# Side chains at a nanobody's interface with a chemoreceptor zinc-binding protein

The starting nanobody lay with its CDR3 across the helices of its target, a chemoreceptor zinc-binding domain-containing protein from Gammaproteobacteria. All structures and binding effects here were computed, not measured.

Target sequence: MSSIANTIYQAIVNHTHWKKHLHDIIKQGGNPDDFAIEQDQFDNWLKTNAKELSQYEHYSKVVELNRKLHYEAQKIIHLALSGKPTEAKALIEYGSDFEHLSQNLVQNIIAWHDIVIGKKQQQG

Starting nanobody: EVQLVESGGGLVQAGGSLRLFCAASGFTVSDMGMAWLRQAPGKRREWVALIKPTGDAGYAKSVKDRFTISRDNAKNTVSLQMNSLKPEDTAIYFCAKLTVTFDSIRLSWGQGTQVTVSS

Backbone model:
């Protein structure tokens, strides 16, 4: 698996894990010390490799959707941490703007991954 | 490089006021969720106040109506106005950046500024 393909795949896995963490924050709140001090691999990778990655048609779309997801997740986290978990839950439920952004972003990242893998598999 | 530098802490009598400042570099404060945290001696860090990119603010129950978080986008700073201070507000106060991306949720904070409220 190419370096690009592996990075994209790992980002999808990490996305699933942090969505689960976000649901936990809504249910129980979150202590600041419990937030992951995890390196921001995907966002940093998009920025530092922009010249190479911008060759793919999906790059600009993924960057835009990532920014929008950040905005929606910030609303949810602030509500959850401000004593408004019912309002936070409404913003993350099925059919919400957050879920549509998450699904759209995942679909675009999977499509990007398929192009990278297909090009490698087609070099015959 | 992301940096957060807190200032404005000090010694103040109960009932008094202080204003804390946070100078941010390496990012734009209006693009992020920003927060104030505090850590009292022997305790875990706790949320004090949060401000969304839109400017909407949220507060811990213990400080609501006494503390106000705000930001100055032109100076790239975040502030915490603290009124009606109580001895239990004594803590190191940290400015924090909340980063949410496709693959992570992270909280980063500065070195902190000491606030001491005497009775």
């Amino acid at each position: 698996m190419s370096s690009i393909a592996n990075t994209i795949y790992q980002a999808i896995v990490n996305h699933t894990h942090w969505k689960k963490h976000l649901h936990d924050i809504i249910k129980q709140g979150g202590n600041p010390d419990d937030f992951a001090i995890e390196q921001d691999q995907f966002d940093n990778w998009l920025k530092t490799n922009a010249k190479e990655l911008s060759q793919y048609e999906h790059y600009s779309k993924v960057v835009e959707l990532n920014r929008k997801l950040h905005y929606e997740a910030q609303k949810i986290i602030h509500l959850a941490l401000s004593g408004k978990p019912t309002e936070a839950k409404a913003l993350i439920e099925y059919g919400s703007d957050f879920e549509h952004l998450s699904q759209n972003l995942v679909q675009n990242i999977i499509a990007w991954h398929d192009i990278v893998i297909g090009k490698k598999q087609q070099q015959g | 490089e992301v940096q957060l530098v807190e200032s404005g802490g000090g010694l103040v009598q109960a009932g008094g006021s202080l204003r804390l400042f946070c100078a941010a570099s390496g990012f734009t404060v209006s693009d992020m969720g920003m927060a104030w945290l505090r850590q009292a001696p022997g305790k875990r860090r706790e949320w004090v106040a949060l401000i969304k990119p839109t400017g909407d603010a949220g507060y811990a129950k213990s400080v609501k109506d006494r503390f106000t978080i705000s930001r100055d986008n032109a100076k790239n700073t975040v502030s915490l106005q603290m009124n009606s201070l109580k001895p239990e507000d004594t803590a190191i106060y940290f400015c924090a950046k909340l980063t949410v991306t496709f693959d992570s949720i992270r909280l980063s904070w500065g070195q902190g500024t000491q606030v001491t409220v005497s009775s």

Numbering runs sequentially along each chain, not by an antibody scheme. In CDR3, Phe102 sat among the target's Ala11, His15, Phe42, Leu105 and Ile109, while Leu98, Val100 and Ile105 covered the target patch of Trp18, Phe35 and Ile77. Binder Ser104 and Arg106 met Asp40 in an acidic target loop. From the framework, Arg44 and Arg45 reached the target's Asp33 and Asp34, and Trp47 rested against target Pro32, Phe35 and Leu81. This design was the first reference, and each variant was built from, and compared with, the best design so far.

## 1. Positions 104 and 106

Changing serine 104 to glutamate and arginine 106 to histidine had a strongly negative predicted effect. Both original side chains had engaged target Asp40, by a hydrogen bond and a salt bridge respectively. The variant could not be placed reliably, but adding negative charge and removing positive charge beside an acidic loop plausibly hurt.

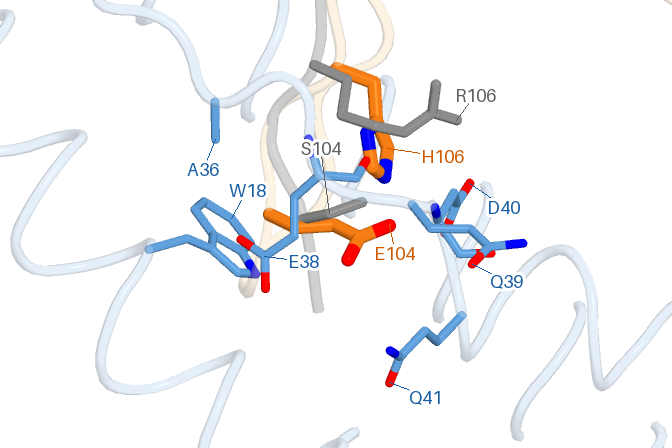
Serine 104 to glutamate and arginine 106 to histidine, overlaid on the reference pose, with old side chains gray, new ones orange and target residues, including Glu38 and Asp40, blue. Only one of the repeated predictions is pictured each time, with dashes for its possible hydrogen bonds; some don't hold up in repeat predictions, and the text doesn't count them.

## 2. Positions 32 and 104

Methionine 32 to threonine, with serine 104 to asparagine, scored below the reference. In CDR1, Met32 had only grazed target Gln74, whereas Ser104 had bonded to target Asp40. That casts suspicion on the asparagine, although with paired substitutions and no dependable pose the cause remained open.

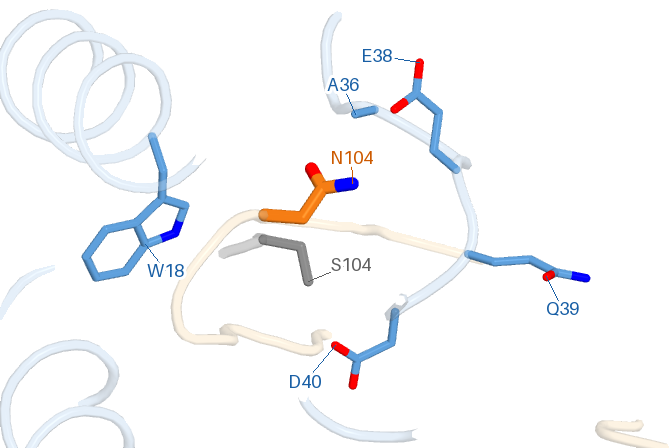
Serine 104 to asparagine, near target Trp18, Gln39 and Asp40.

## 3. Position 105

Isoleucine 105 to phenylalanine scored level with the reference and was not kept. The ring retained the packing against target Trp18, Phe35 and Ile77 and extended it to His21 and Leu22. Binder Phe102 and Asp103, however, lost hydrogen bonds to the target, perhaps offsetting the added surface.

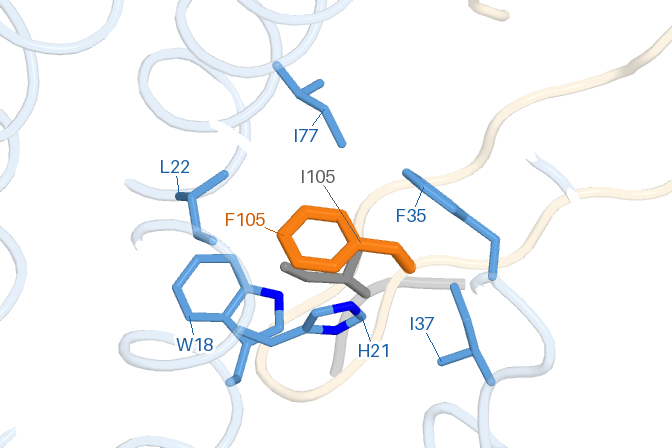
Isoleucine 105 to phenylalanine, among target Trp18, His21, Leu22 and Phe35.

## 4. Position 52

The predicted effect of lysine 52 to alanine, in CDR2, was positive, and this variant became the reference. Lysine had lain against target Lys75 and His78; alanine touched only the histidine. Since no contacts were gained, the benefit may have come from removing a positive charge beside the target's own lysine.

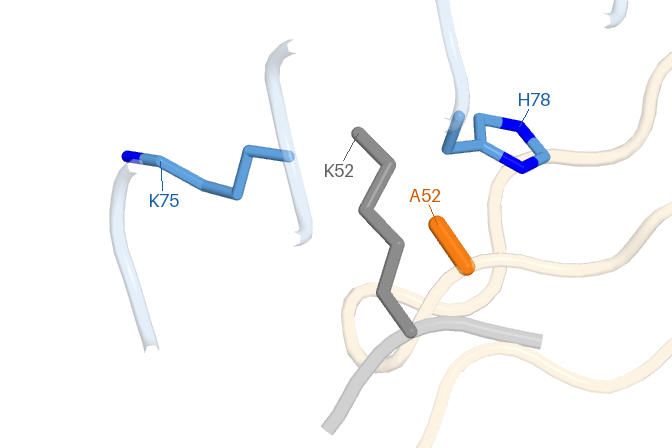
Lysine 52 to alanine, beside target Lys75 and His78.

## 5. Position 101

Threonine 101 to serine made no appreciable predicted difference, so threonine stayed. Serine preserved the backbone hydrogen bond to target Trp18 and the packing with Asp43 and His70, but let go of target Asp40. Threonine's methyl group apparently offered little net benefit.

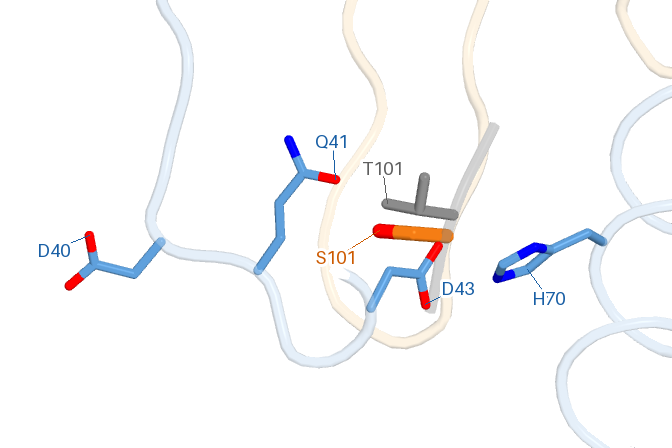
Threonine 101 to serine, with target Asp40, Asp43 and His70.

## 6. Position 54

With threonine 54 to aspartate, the design scored about the same, and the reference stood. This CDR2 threonine had leaned on target Lys75, while aspartate merely brushed that lysine and target Tyr71. Opposite charges were close, but no salt bridge appeared.

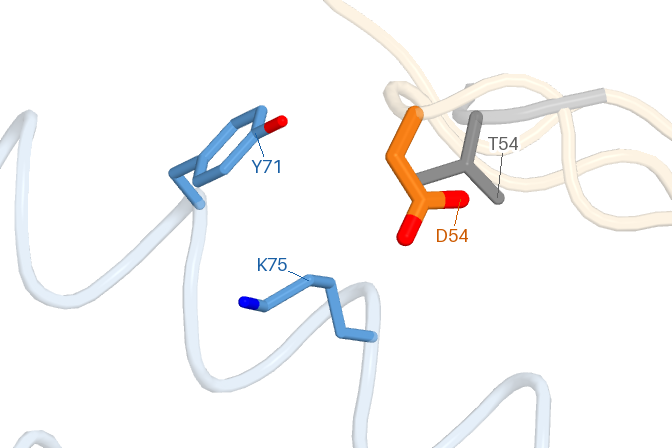
Threonine 54 to aspartate, near target Tyr71 and Lys75.

## 7. Positions 32 and 53

Methionine 32 to tyrosine and proline 53 to arginine together scored above the reference, and both were carried forward. Binder Tyr32 made no lasting target contact, while Arg53 hydrogen-bonded to target Gln74, which proline had only rested against. The backbone of binder Phe102 also gained a bond to target Asp43. Arginine's reach and hydrogen-bond donors offer a tempting explanation, but neither substitution was tested alone.

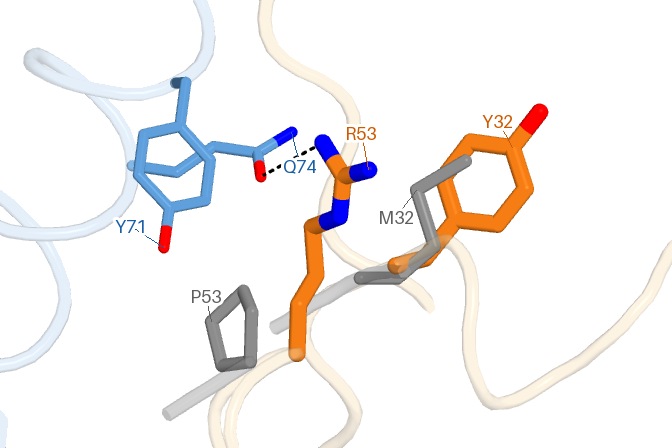
Methionine 32 to tyrosine and proline 53 to arginine, with target Tyr71 and Gln74.

## 8. Position 104

Serine 104 to tyrosine scored far below the reference. Serine had tucked against the target loop, bonding to Asp40 and the backbone of Gln39. Tyrosine kept only the main-chain bond to target Trp18, and binder Thr101 and Phe102 lost contacts too. A hydroxyl at the end of a bulky ring apparently could not replace one held close to the backbone.

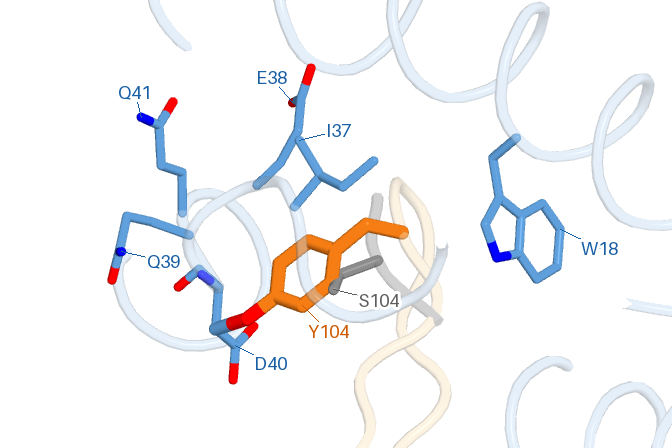
Serine 104 to tyrosine, beside target Trp18, Gln39 and Asp40.

## 9. Position 103

For aspartate 103 to serine, the predicted effect was negative. Despite sitting near the like charge of target Asp43, aspartate had bonded to the target backbone at Gln41 and Phe42. Serine bonded to target Asp40 instead, and binder Arg106 lost its salt bridge to that residue. These losses probably outweighed any relief from repulsion.

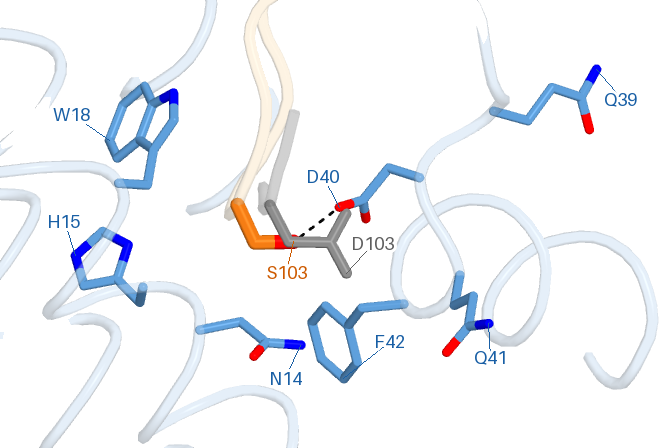
Aspartate 103 to serine, with target Asp40, Gln41 and Phe42.

## 10. Position 105

Isoleucine 105 to phenylalanine, repeated on the current reference, scored below it. Here isoleucine already reached target Leu22 and Ile25 as well as Trp18, Phe35 and Ile77, so the ring added only target His21. There seemed little space left to fill, though the contacts did not explain the decline.

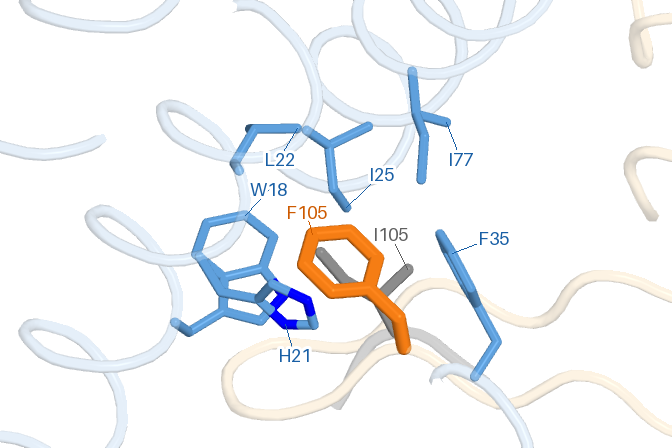
Isoleucine 105 to phenylalanine, among target Trp18, His21, Leu22 and Ile25.

## 11. Position 102

Changing phenylalanine 102 to tyrosine had a negative predicted effect. The ring kept its neighbours, and the new hydroxyl bonded to the backbone of target Ala11, but main-chain bonds to target His15 and Asp43 disappeared. Fitting a polar group into this largely hydrophobic pocket may have shifted the loop and carried a desolvation cost.

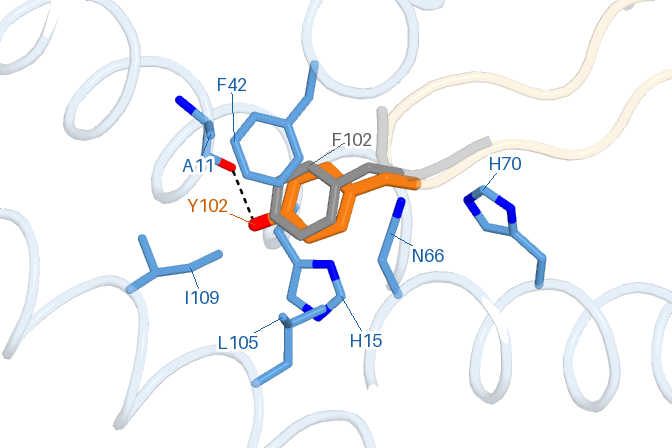
Phenylalanine 102 to tyrosine, among target Ala11, His15, Phe42 and Leu105.

## 12. Positions 52 and 101

The variant combining alanine 52 to asparagine with threonine 101 to isoleucine scored below the reference. Asparagine touched target His78 just as alanine had. Isoleucine, having no hydroxyl, gave up the bond to target Asp40, and neighbouring Phe102 lost its bond to target Asp43. Hydrophobic bulk may suit this acidic spot poorly, but the two substitutions were not separated.

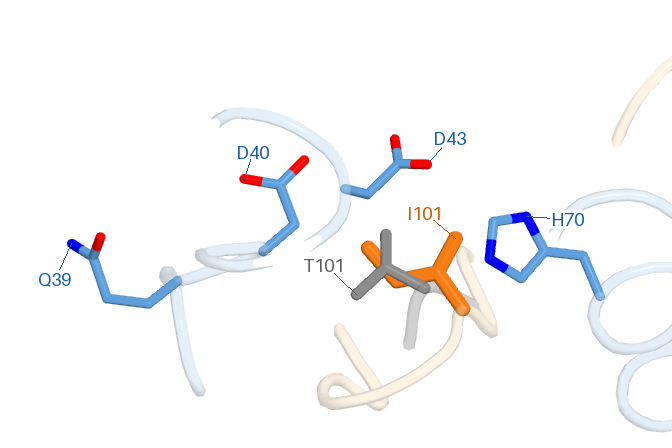
Threonine 101 to isoleucine, near target Asp40, Asp43 and His70.

## 13. Position 101

Threonine 101 to glycine scored above the reference and replaced it. Glycine kept just the backbone bond to target Trp18, yet the backbones of binder Phe102, Asp103 and Ser104 all gained hydrogen bonds to target Asp40. Removing the side chain probably let CDR3 close around that carboxylate in a way serine had not. Binder Arg106 lost its salt bridge in the process.

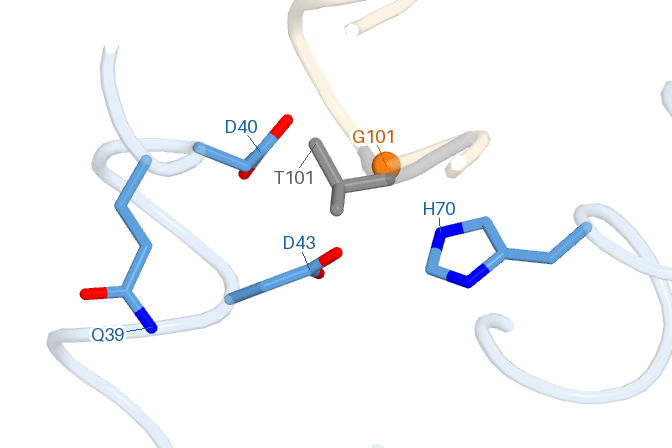
Threonine 101 to glycine, with target Gln39, Asp40 and Asp43.

## 14. Positions 58 and 104

The predicted effect of glycine 58 to histidine plus serine 104 to leucine was negative. In CDR2, histidine bonded to the backbone of target Ser82, a residue glycine had scarcely reached. Leucine lay against target Ile37 and Asp40 without serine's hydrogen bonds to the latter, and binder Phe102 and Asp103 lost theirs as well. Disrupting that network seemed the likelier cause, consistent with the other variants at 104.

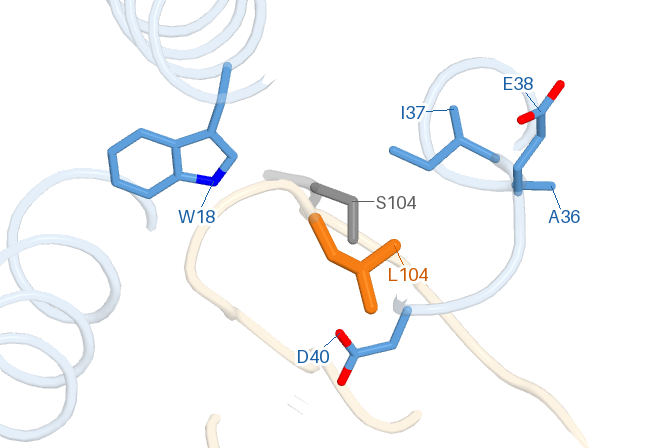
Serine 104 to leucine, beside target Trp18, Ile37 and Asp40.

## 15. Position 103

Aspartate 103 to serine, now alongside Gly101, scored above the reference and was kept. Aspartate had sat close to the like charge of target Asp40; serine hydrogen-bonded to it, giving up the bonds to target Gln41 and Phe42. Unlike in variant 9, binder Arg106 had no salt bridge left to lose. The rearranged loop had plausibly made a neutral donor more valuable than an acid.

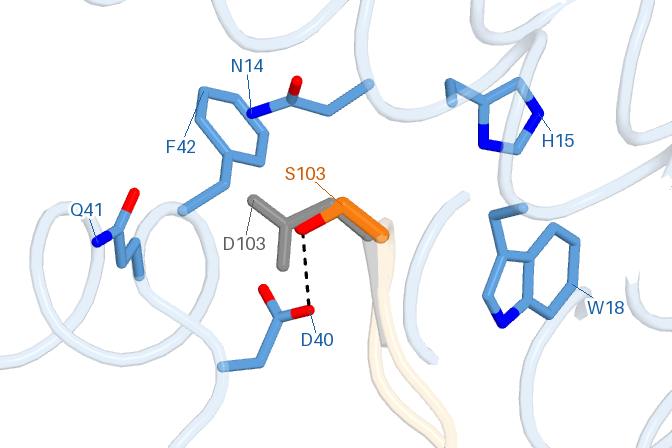
Aspartate 103 to serine, near target Asn14, Asp40 and Gln41.

## 16. Positions 53 and 103

Arginine 53 to serine, paired with serine 103 to tyrosine, had a strongly negative predicted effect. Binder Ser53 hardly reached target Tyr71, where arginine had packed. Binder Tyr103 spread onto target Ala11, Gln41 and Phe42 but lacked serine's side-chain bond to target Asp40, and CDR3 lost backbone bonds to target Trp18 and His15. The ring may have displaced the loop, although either substitution could have contributed.

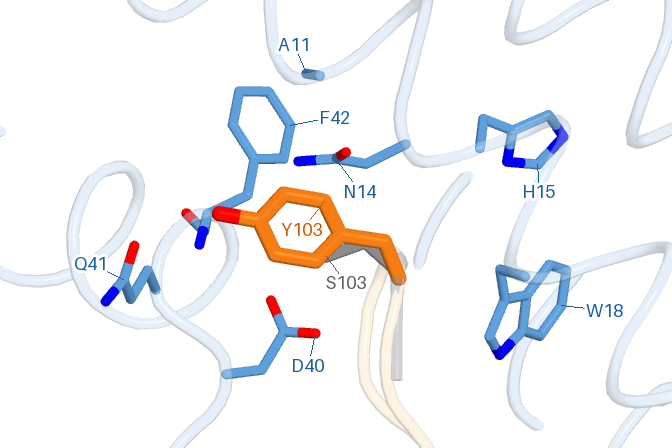
Serine 103 to tyrosine, among target Ala11, Asn14, Asp40 and Phe42.

## The final design and what the target favors

Variant 15 was the best overall and scored far above the start. It carried methionine 32 to tyrosine, lysine 52 to alanine, proline 53 to arginine, threonine 101 to glycine and aspartate 103 to serine, and its interface was modelled with confidence.

Final nanobody: EVQLVESGGGLVQAGGSLRLFCAASGFTVSDYGMAWLRQAPGKRREWVALIARTGDAGYAKSVKDRFTISRDNAKNTVSLQMNSLKPEDTAIYFCAKLTVGFSSIRLSWGQGTQVTVSS

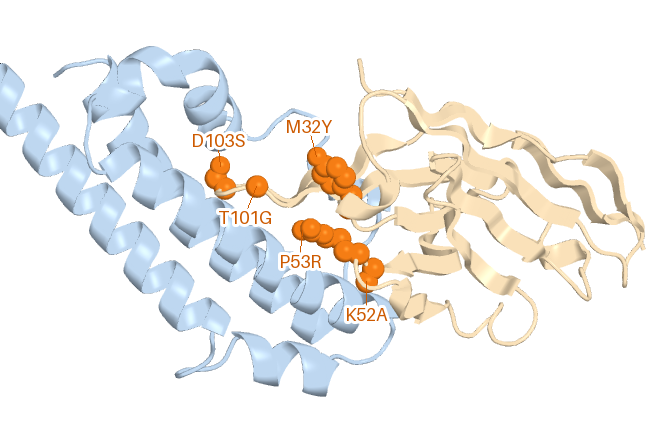
The final complex, with the target pale blue, the binder pale orange and side chains that differ from the start as orange spheres.

The predictions favored a hydrophobic CDR3 core: Phe102 in the pocket by target Phe42, and Leu98, Val100 and Ile105 across target Trp18, Phe35 and Ile77. Neither a hydroxyl at binder position 102 nor a ring at 105 helped. Framework Arg44, Arg45 and Trp47 stayed engaged around target residues 30 to 35, though they were never varied. In CDR2, alanine was preferred to lysine at 52, while Arg53, which ended against target Tyr71, was favored only as a pair with binder Tyr32.

Around target Asp40, the predictions favored small residues that let the binder's backbone and hydroxyls approach the carboxylate: glycine at 101, serine at 104 and, once that glycine was present, serine at 103. They argued against bulk at these positions, and every variant that replaced Ser104 scored below its reference.